A site made mostly of loops, rich in proline and glycine, offers a binder few side chains to hold. On the bacterial YbhB/YbcL family Raf kinase inhibitor-like protein, such loops mingle with tryptophans and charged residues, so a partner must accommodate nonpolar surface while satisfying the polar groups it covers. The binder here is an antibody Fv. All structures and binding outcomes are computed rather than measured.

Target sequence: MTISSPAFQHNQSIPPKYTCDGANINPPLTISDVPEDGKSLVLIHDDPDAPVGLWIHWLLWNIDPKTTEIPENSIPKGAVEGTTSWKRTGYGGPCPPDGQHRYFFKLYTLDTKLDLPASTEKDELETAMKDSILAKAELIGLYKRR

Starting Fv: VH: QVQLQESGPGLVKPSETLSLTCTVSGFSIGGNFDHWVRQAPGKGLEWLGVIYNPDVTYYNTPFTSRLTISVDTSKNQFSLKLSSVTAADTAVYYCARAGGEDGVHWGQGTLVTVSS VL: EIVLTQSPDFQSVTPKEKVTITCRASQSVSSYLHWYQQKPDQSPKLLIKHATELLSGIPSRFSGSGSGTDFTLTINSLEAEDAATYYCQQGNKFPLTFGQGTKLEIK

Backbone model:
């Protein structure tokens, strides 16, 4: 299973358009080779380089397992957006301090759908996923403020 | 280099508001995780809260009704106000900035004593 | 809220010995567990982030291990300058929390 973006290469710079320095919208994403027995996808976008704490930028679950593309500034049909470290649902783009941070787009294939409300945060989402994960993939983008 | 310096009154009367400012030099204040941490004499570290400028604050549970953390980007400062203080709020107060690959930058700490 | 319990609270140690400090979380913190050193009258200093990542400038005698709920800080050959109080801190979920601390003294 693979996740990529037409807007940036793995381990390369995320264009400012998709960050707090631009339009602050999700980048386009491409998904391939999802396991045939997958029932849903989960996307977790986070910054593990955030100081002393993990910062959650985007949470999505119940993505249709046949999804091959997520266009910029959109959510997949049927997906639910969870509550991020921004205390809101929806994408919040990279906004690192003076350093360069790694921004992960973590994709998971599950053998089930999840019955979780939009108020769900990362911990509850991960707990619900724990025994259902069939595959994992990641895309890493880099961003440094001006 | 990034440097942090706490400033404010070292003595505060009970029931009043403790007010501290952290001045940051070397960086602009935007896009950082700015924390307040305290340590009562002879005790461990207690996390008070964080501001991710300008929109998001998180406070430790016991302080949610008394604590305000704010930022002034024009002065490159962030601040703490703790209302209705008692002797139990006597502590060394640290500001800290967490950001980038450099880990965490701490101020030197300032002792605040709550006494009549 | 995630409670971090360190062990031991206090240890008197001999130079060049191996020292192990543990931190147990009340629920999983994944790998988002950090270790701080605080010497008397000084600000805390970050040693290890994300359970295992040694910060630049920290001596290689320090190492961290673990994930989920059980974490360990190891000092492989203690030096006199390592006498300090050590804290674990979790960054997985707000409110952020510290362990109660482990004080190391030199015999």
């Amino acid at each position: 299973m693979t996740i990529s973006s037409p807007a940036f290469q793995h381990n390369q710079s995320i264009p400012p358009k998709y960050t707090c320095d631009g339009a602050n919208i999700n980048p386009p994403l491409t998904i391939s080779d999802v396991p045939e027995d997958g029932k849903s996808l989960v996307l977790i976008h986070d910054d593990p380089d955030a100081p002393v704490g993990l910062w959650i930028h985007w949470l999505l679950w119940n993505i249709d397992p046949k999804t091959t593309e997520i266009p910029e500034n959109s959510i997949p049909k049927g997906a639910v957006e969870g509550t991020t470290s921004w205390k809101r649902t929806g994408y919040g783009g990279p906004c690192p301090p003076d350093g360069q941070h790694r921004y992960f787009f973590k994709l998971y294939t599950l053998d089930t759908k999840l019955d979780l409300p939009a108020s769900t945060e990362k911990d509850e989402l991960e707990t619900a996923m724990k025994d259902s994960i069939l595959a994992k993939a990641e895309l890493i983008g880099l961003y440094k403020r001006r | 280099q990034v440097q942090l310096q706490e400033s404010g009154p070292g003595l505060v009367k009970p029931s009043e508001t403790l007010s501290l400012t952290c001045t940051v030099s070397g960086f602009s204040i935007g896009g950082n995780f700015d924390h307040w941490v305290r340590q009562a004499p002879g005790k461990g570290l207690e996390w008070l809260g964080v501001i991710y400028n300008p929109d998001v604050t998180y406070y430790n549970t016991p302080f949610t009704s008394r604590l305000t953390i704010s930022v002034d980007t024009s002065k490159n400062q962030f601040s703490l106000k703790l209302s209705s203080v008692t002797a139990a709020d006597t502590a060394v107060y640290y500001c800290a900035r967490a950001g980038g690959e450099d880990g965490v930058h701490w101020g030197q700490g300032t002792l605040v004593t709550v006494s009549s | 809220e995630i409670v971090l319990t360190q062990s031991p609270d206090f240890q008197s140690v001999t130079p060049k010995e191996k020292v192990t400090i543990t931190c147990r979380a009340s629920q999983s913190v994944s790998s988002y567990l950090h270790w701080y050193q605080q010497k008397p009258d000084q600000s805390p200093k970050l040693l290890i982030k994300h359970a295992t990542e040694l910060l630049s400038g920290i001596p290689s005698r320090f190492s961290g291990s673990g994930s989920g709920t059980d974490f360990t800080l190891t000092i492989n050959s203690l030096e006199a300058e390592d006498a300090a109080t050590y804290y674990c801190q979790q960054g997985n979920k707000f409110p952020l929390t510290f362990g109660q601390g482990t004080k190391l003294e030199i015999k």

Numbering is sequential along each chain. Binder residues are marked HC (heavy chain) or LC (light chain), and unmarked residues belong to the target. Each trial modifies the reference, the best design so far, which is initially the starting Fv.

With HC Y58K in place, the binder is predicted to underperform the reference. HC Tyr58 rests against Trp55 and Lys87 and hydrogen-bonds to the Ser85 backbone. The new lysine cannot be placed reliably, so loss of these contacts is only a plausible explanation. The edit is dropped.

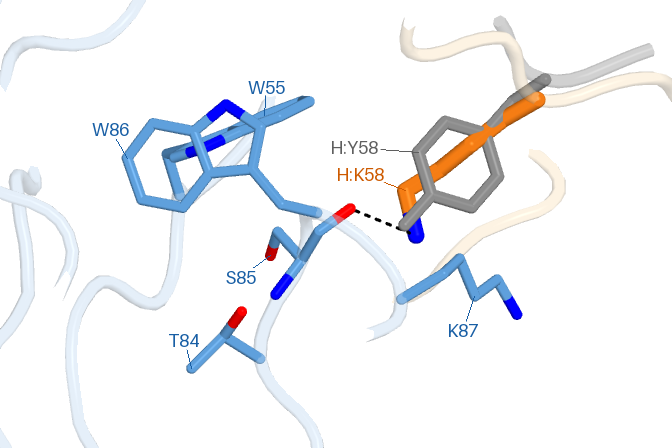
HC Y58K near Trp55, Ser85 and Lys87, with the old side chain gray, the new one orange and target residues blue. Here and below, any dashes link polar atoms that lie close in one sampled model; only those that persist from model to model count as bonds in the text.

It seems that LC G91I is highly favorable to predicted binding. The glycine makes a backbone hydrogen bond with Leu54, whereas isoleucine bonds to the Gly53 backbone and packs against Val52 and Gly53. Nearby, LC Phe94 gains contact with Val52 as HC His35 loses it, and LC Tyr32 replaces LC His50 in bonding to the Pro48 backbone. A closer nonpolar fit around this loop probably contributes. This variant becomes the reference.

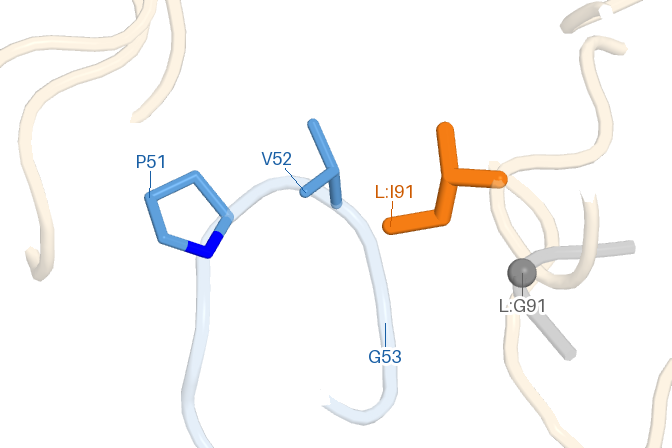
LC G91I beside Pro51, Val52 and Gly53.

Swapping in HC H35I, HC Y52W and LC Y32V is expected to weaken binding. HC Ile35 gains packing against Val52, and HC Trp52 adds Pro97 to the tyrosine's contacts with Trp55 and Trp86. However, the two tyrosines' hydrogen bonds to the Cys95 and Pro48 backbones disappear. These losses may outweigh the added packing, though no single edit can be blamed. The reference stands.

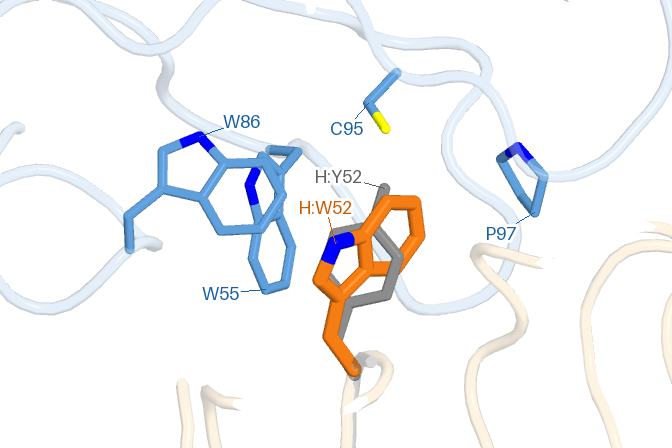
HC Y52W among Trp55, Trp86, Cys95 and Pro97.

With HC E101K, the binder roughly matches the reference in predicted binding. The glutamate bonds to Asp98 through its backbone, while lysine only grazes that residue. Reversing the charge near an aspartate brings no evident benefit, and the edit is not kept.

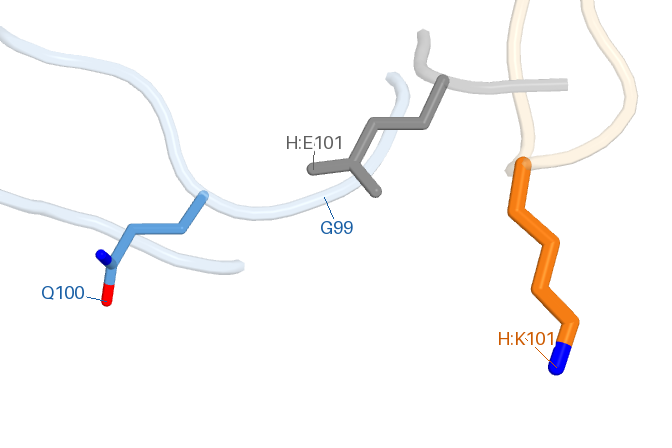
HC E101K next to Gly99 and Gln100.

Together, HC G30E and HC F33Y appear highly unfavorable to modelled binding. HC Gly30 lightly touches Pro97 and Arg145, and glutamate finds no lasting partner. HC Tyr33 retains the phenylalanine's contacts with Pro51, Val52, Trp55 and Pro97. The contacts do not explain so large a decline, although a hydroxyl could be costly in these nonpolar surroundings. Both edits are discarded.

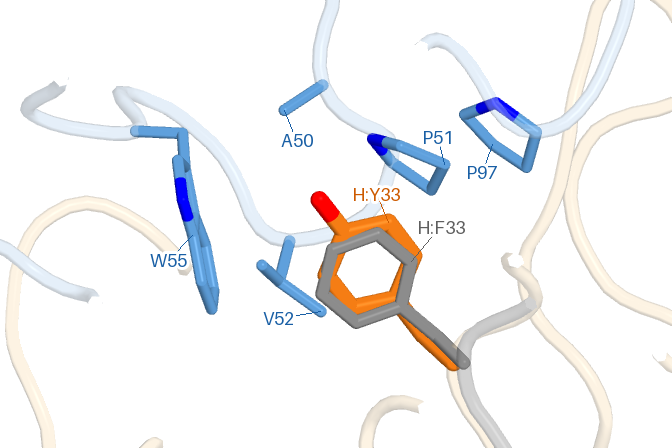
HC F33Y with Pro51, Val52, Trp55 and Pro97.

Introducing HC G100S is predicted to make the Fv a stronger binder. Glycine merely brushes Pro51 and Asp98. Serine hydrogen-bonds to both the backbone and side chain of Asp98, and also bonds to and packs against His101. Its small hydroxyl, able to donate and accept hydrogen bonds, seems well suited to this polar patch. The edit joins the reference.

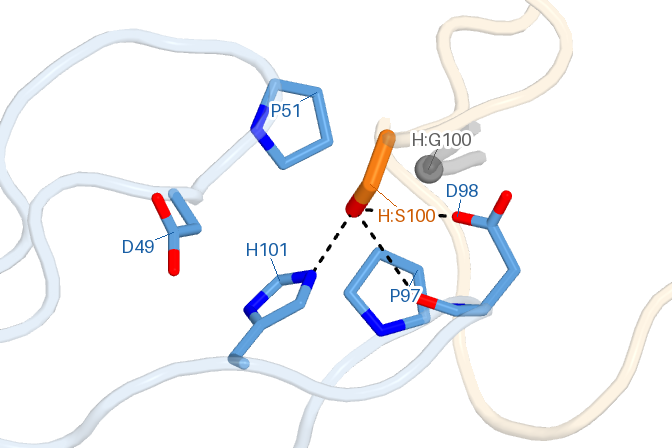
HC G100S near Pro51, Asp98 and His101.

Carrying HC G30F and HC S100G, the binder is predicted to fall short of the reference. HC Phe30 gains contact with Arg145, but the restored HC Gly100 keeps only a backbone bond to Asp98. Given the preceding trial, losing the serine is the likely cost, and the reference is unchanged.

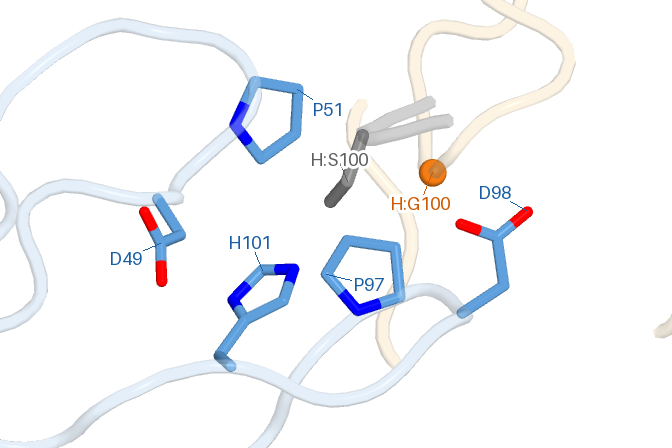
HC S100G near Pro51, Asp98 and His101.

The pair HC F33D and HC E101N appears strongly detrimental to computed binding. Of the phenylalanine's four partners, aspartate retains only Pro51. HC Asn101 removes a like charge near Asp98 but loses the backbone bond to it. Contacts also shift elsewhere, with LC Tyr32 releasing Pro48 and LC Ile91 releasing Val52. A carboxylate in a nonpolar patch is a plausible cause, though its effect is not isolated. Neither edit is retained.

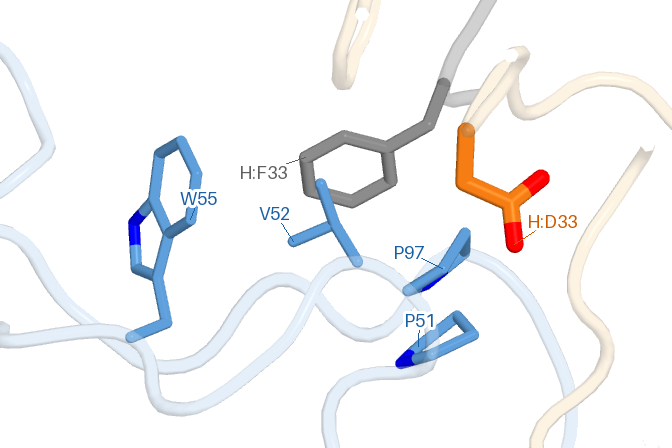
HC F33D with Pro51, Val52, Trp55 and Pro97.

Swapping in HC G31A is expected to leave an about equally good binder. Glycine skims Pro97, and alanine adds only glancing contacts with Cys95 and Arg145. The methyl group seems tolerated without contributing much, so the reference keeps glycine.

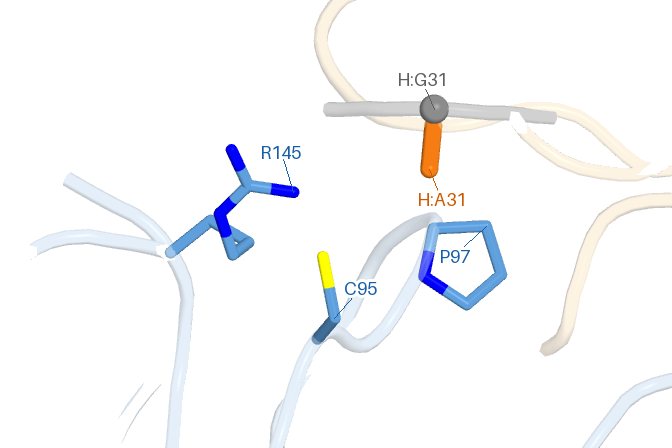
HC G31A beside Cys95, Pro97 and Arg145.

With HC N53I and HC A98S in place, the binder is predicted to outperform the reference. HC Asn53 has no persistent contact, whereas isoleucine lies against Trp86. HC Ser98, like the alanine, only grazes the loop around Pro51. LC Ile91 loses its backbone bond to Gly53. The new nonpolar contact is the most visible explanation, but credit belongs to the pair, and both are carried forward.

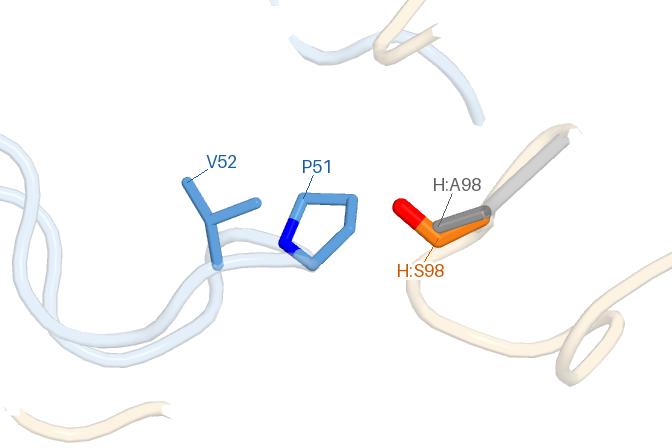
HC A98S next to Pro51 and Val52.

It seems that HC Y58Q, placed in this reference, is very unfavorable to predicted binding. Glutamine scarcely reaches Lys87 and gives up the tyrosine's Trp55 packing and Ser85 hydrogen bond. The bonds from HC Tyr52 to Cys95 and HC Thr57 to Lys87 also vanish, and gains elsewhere do not compensate. The tyrosine may therefore help seat its whole loop. It stays in the reference.

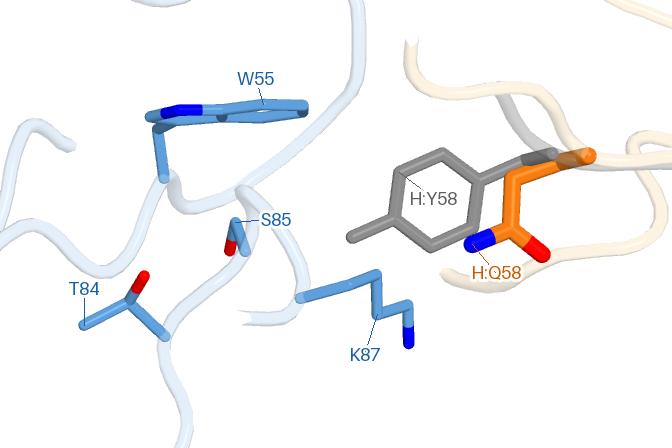
HC Y58Q among Trp55, Thr84, Ser85 and Lys87.

Substituting HC D55G is expected to give a weaker binder. The aspartate makes only marginal contact with Lys87, and glycine has no stable partner. HC Val56 gains contact with Lys87, while HC Ile53 leaves Trp86. The effect may be indirect, with glycine loosening the loop, and the edit is set aside.

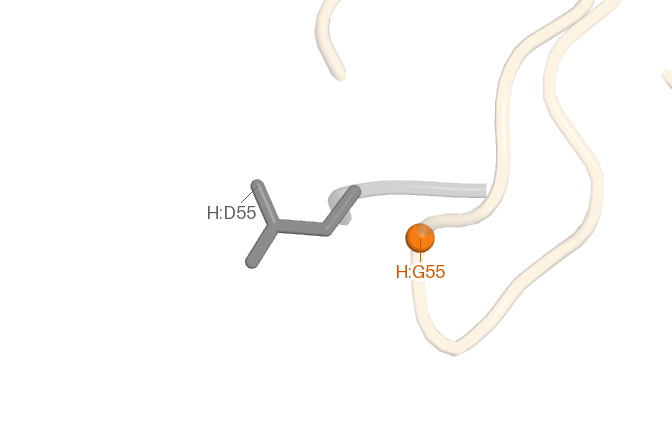
HC D55G, with the old binder overlaid on the new pose and no target residue near enough to draw.

With HC I29G and HC Y58F, the binder trails the reference in modelled binding. HC position 29 only brushes Pro97 before and after. HC Phe58 preserves packing against Trp55 and Lys87 but lacks the bond to Ser85, and HC Ile53 again loses Trp86. The missing hydroxyl may matter, although the new glycine could also unsettle its own loop. The reference is retained.

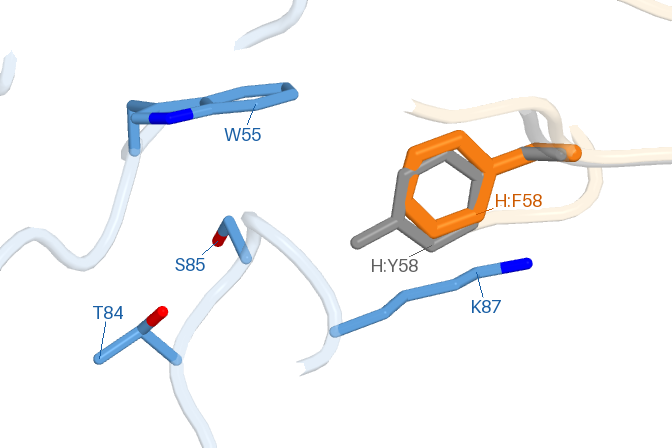
HC Y58F among Trp55, Thr84, Ser85 and Lys87.

Combining HC F33Y with LC Y32F appears unfavorable to predicted binding. HC Tyr33 keeps the same four partners. LC Phe32 packs against Pro48 and Gly53 but cannot make the tyrosine's bond to the Pro48 backbone, and HC Ile53 parts from Trp86. Either the added hydroxyl or the removed one could be responsible. Neither edit is adopted.

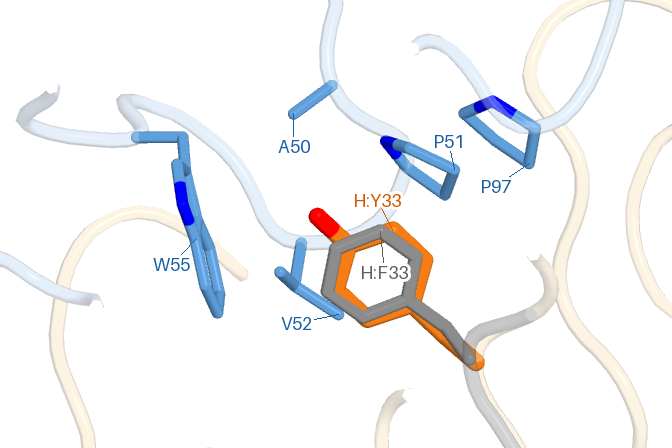
HC F33Y beside Ala50, Pro51, Val52, Trp55 and Pro97.

Swapping in HC P54F, HC G99L and HC D102T is predicted to strengthen binding. HC Phe54 reaches Cys20 and Trp86, where proline has no steady contact, and HC Leu99 packs against Asp98, which glycine only skims. HC Thr102 gives up a backbone bond to Asp98 but removes a negative charge beside it. HC Ile53 also gains Cys95. Added packing and reduced repulsion may both help, and all three edits enter the reference.

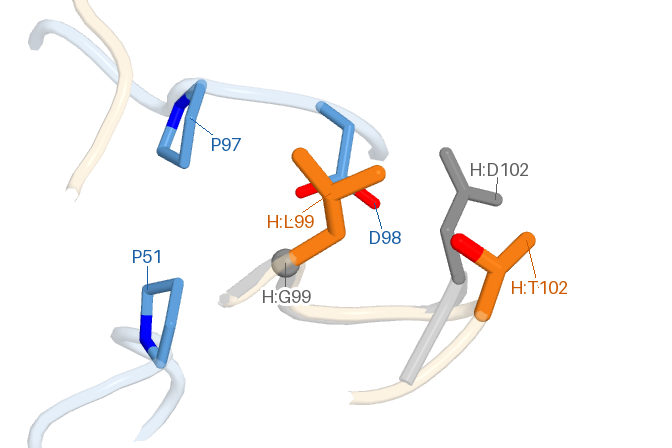
HC G99L and HC D102T near Pro51, Pro97 and Asp98.

This variant ranks highest in the series, with a confidently modelled interface and far better predicted binding than the starting Fv. It carries LC G91I together with HC N53I, P54F, A98S, G99L, G100S and D102T.

Final Fv: VH: QVQLQESGPGLVKPSETLSLTCTVSGFSIGGNFDHWVRQAPGKGLEWLGVIYIFDVTYYNTPFTSRLTISVDTSKNQFSLKLSSVTAADTAVYYCARSLSETGVHWGQGTLVTVSS VL: EIVLTQSPDFQSVTPKEKVTITCRASQSVSSYLHWYQQKPDQSPKLLIKHATELLSGIPSRFSGSGSGTDFTLTINSLEAEDAATYYCQQINKFPLTFGQGTKLEIK

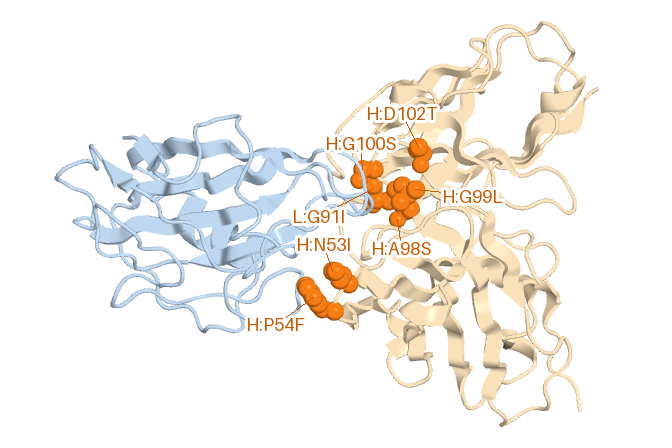
The whole final complex, with the target pale blue, the binder pale orange and side chains that differ from the start as orange spheres.

The predictions favor nonpolar coverage of this site, secured by specific hydrogen bonds. HC Phe33 spans Pro51, Val52, Trp55 and Pro97, while LC Ile91 and LC Phe94 cover Val52. Hydrophobic residues at HC positions 53 and 54 appear to suit Trp86, though that evidence comes from grouped edits. Tyrosine is preferred where a ring can pack while its hydroxyl reaches the target backbone, most clearly at HC position 58 and more tentatively at HC position 52 and LC position 32. Asp98 and His101 favor a small polar partner, serine, at HC position 100. The predictions argue against replacing those tyrosines, placing glycine at HC position 55 or 100 and, judging from paired edits, adding a hydroxyl or negative charge at HC position 33.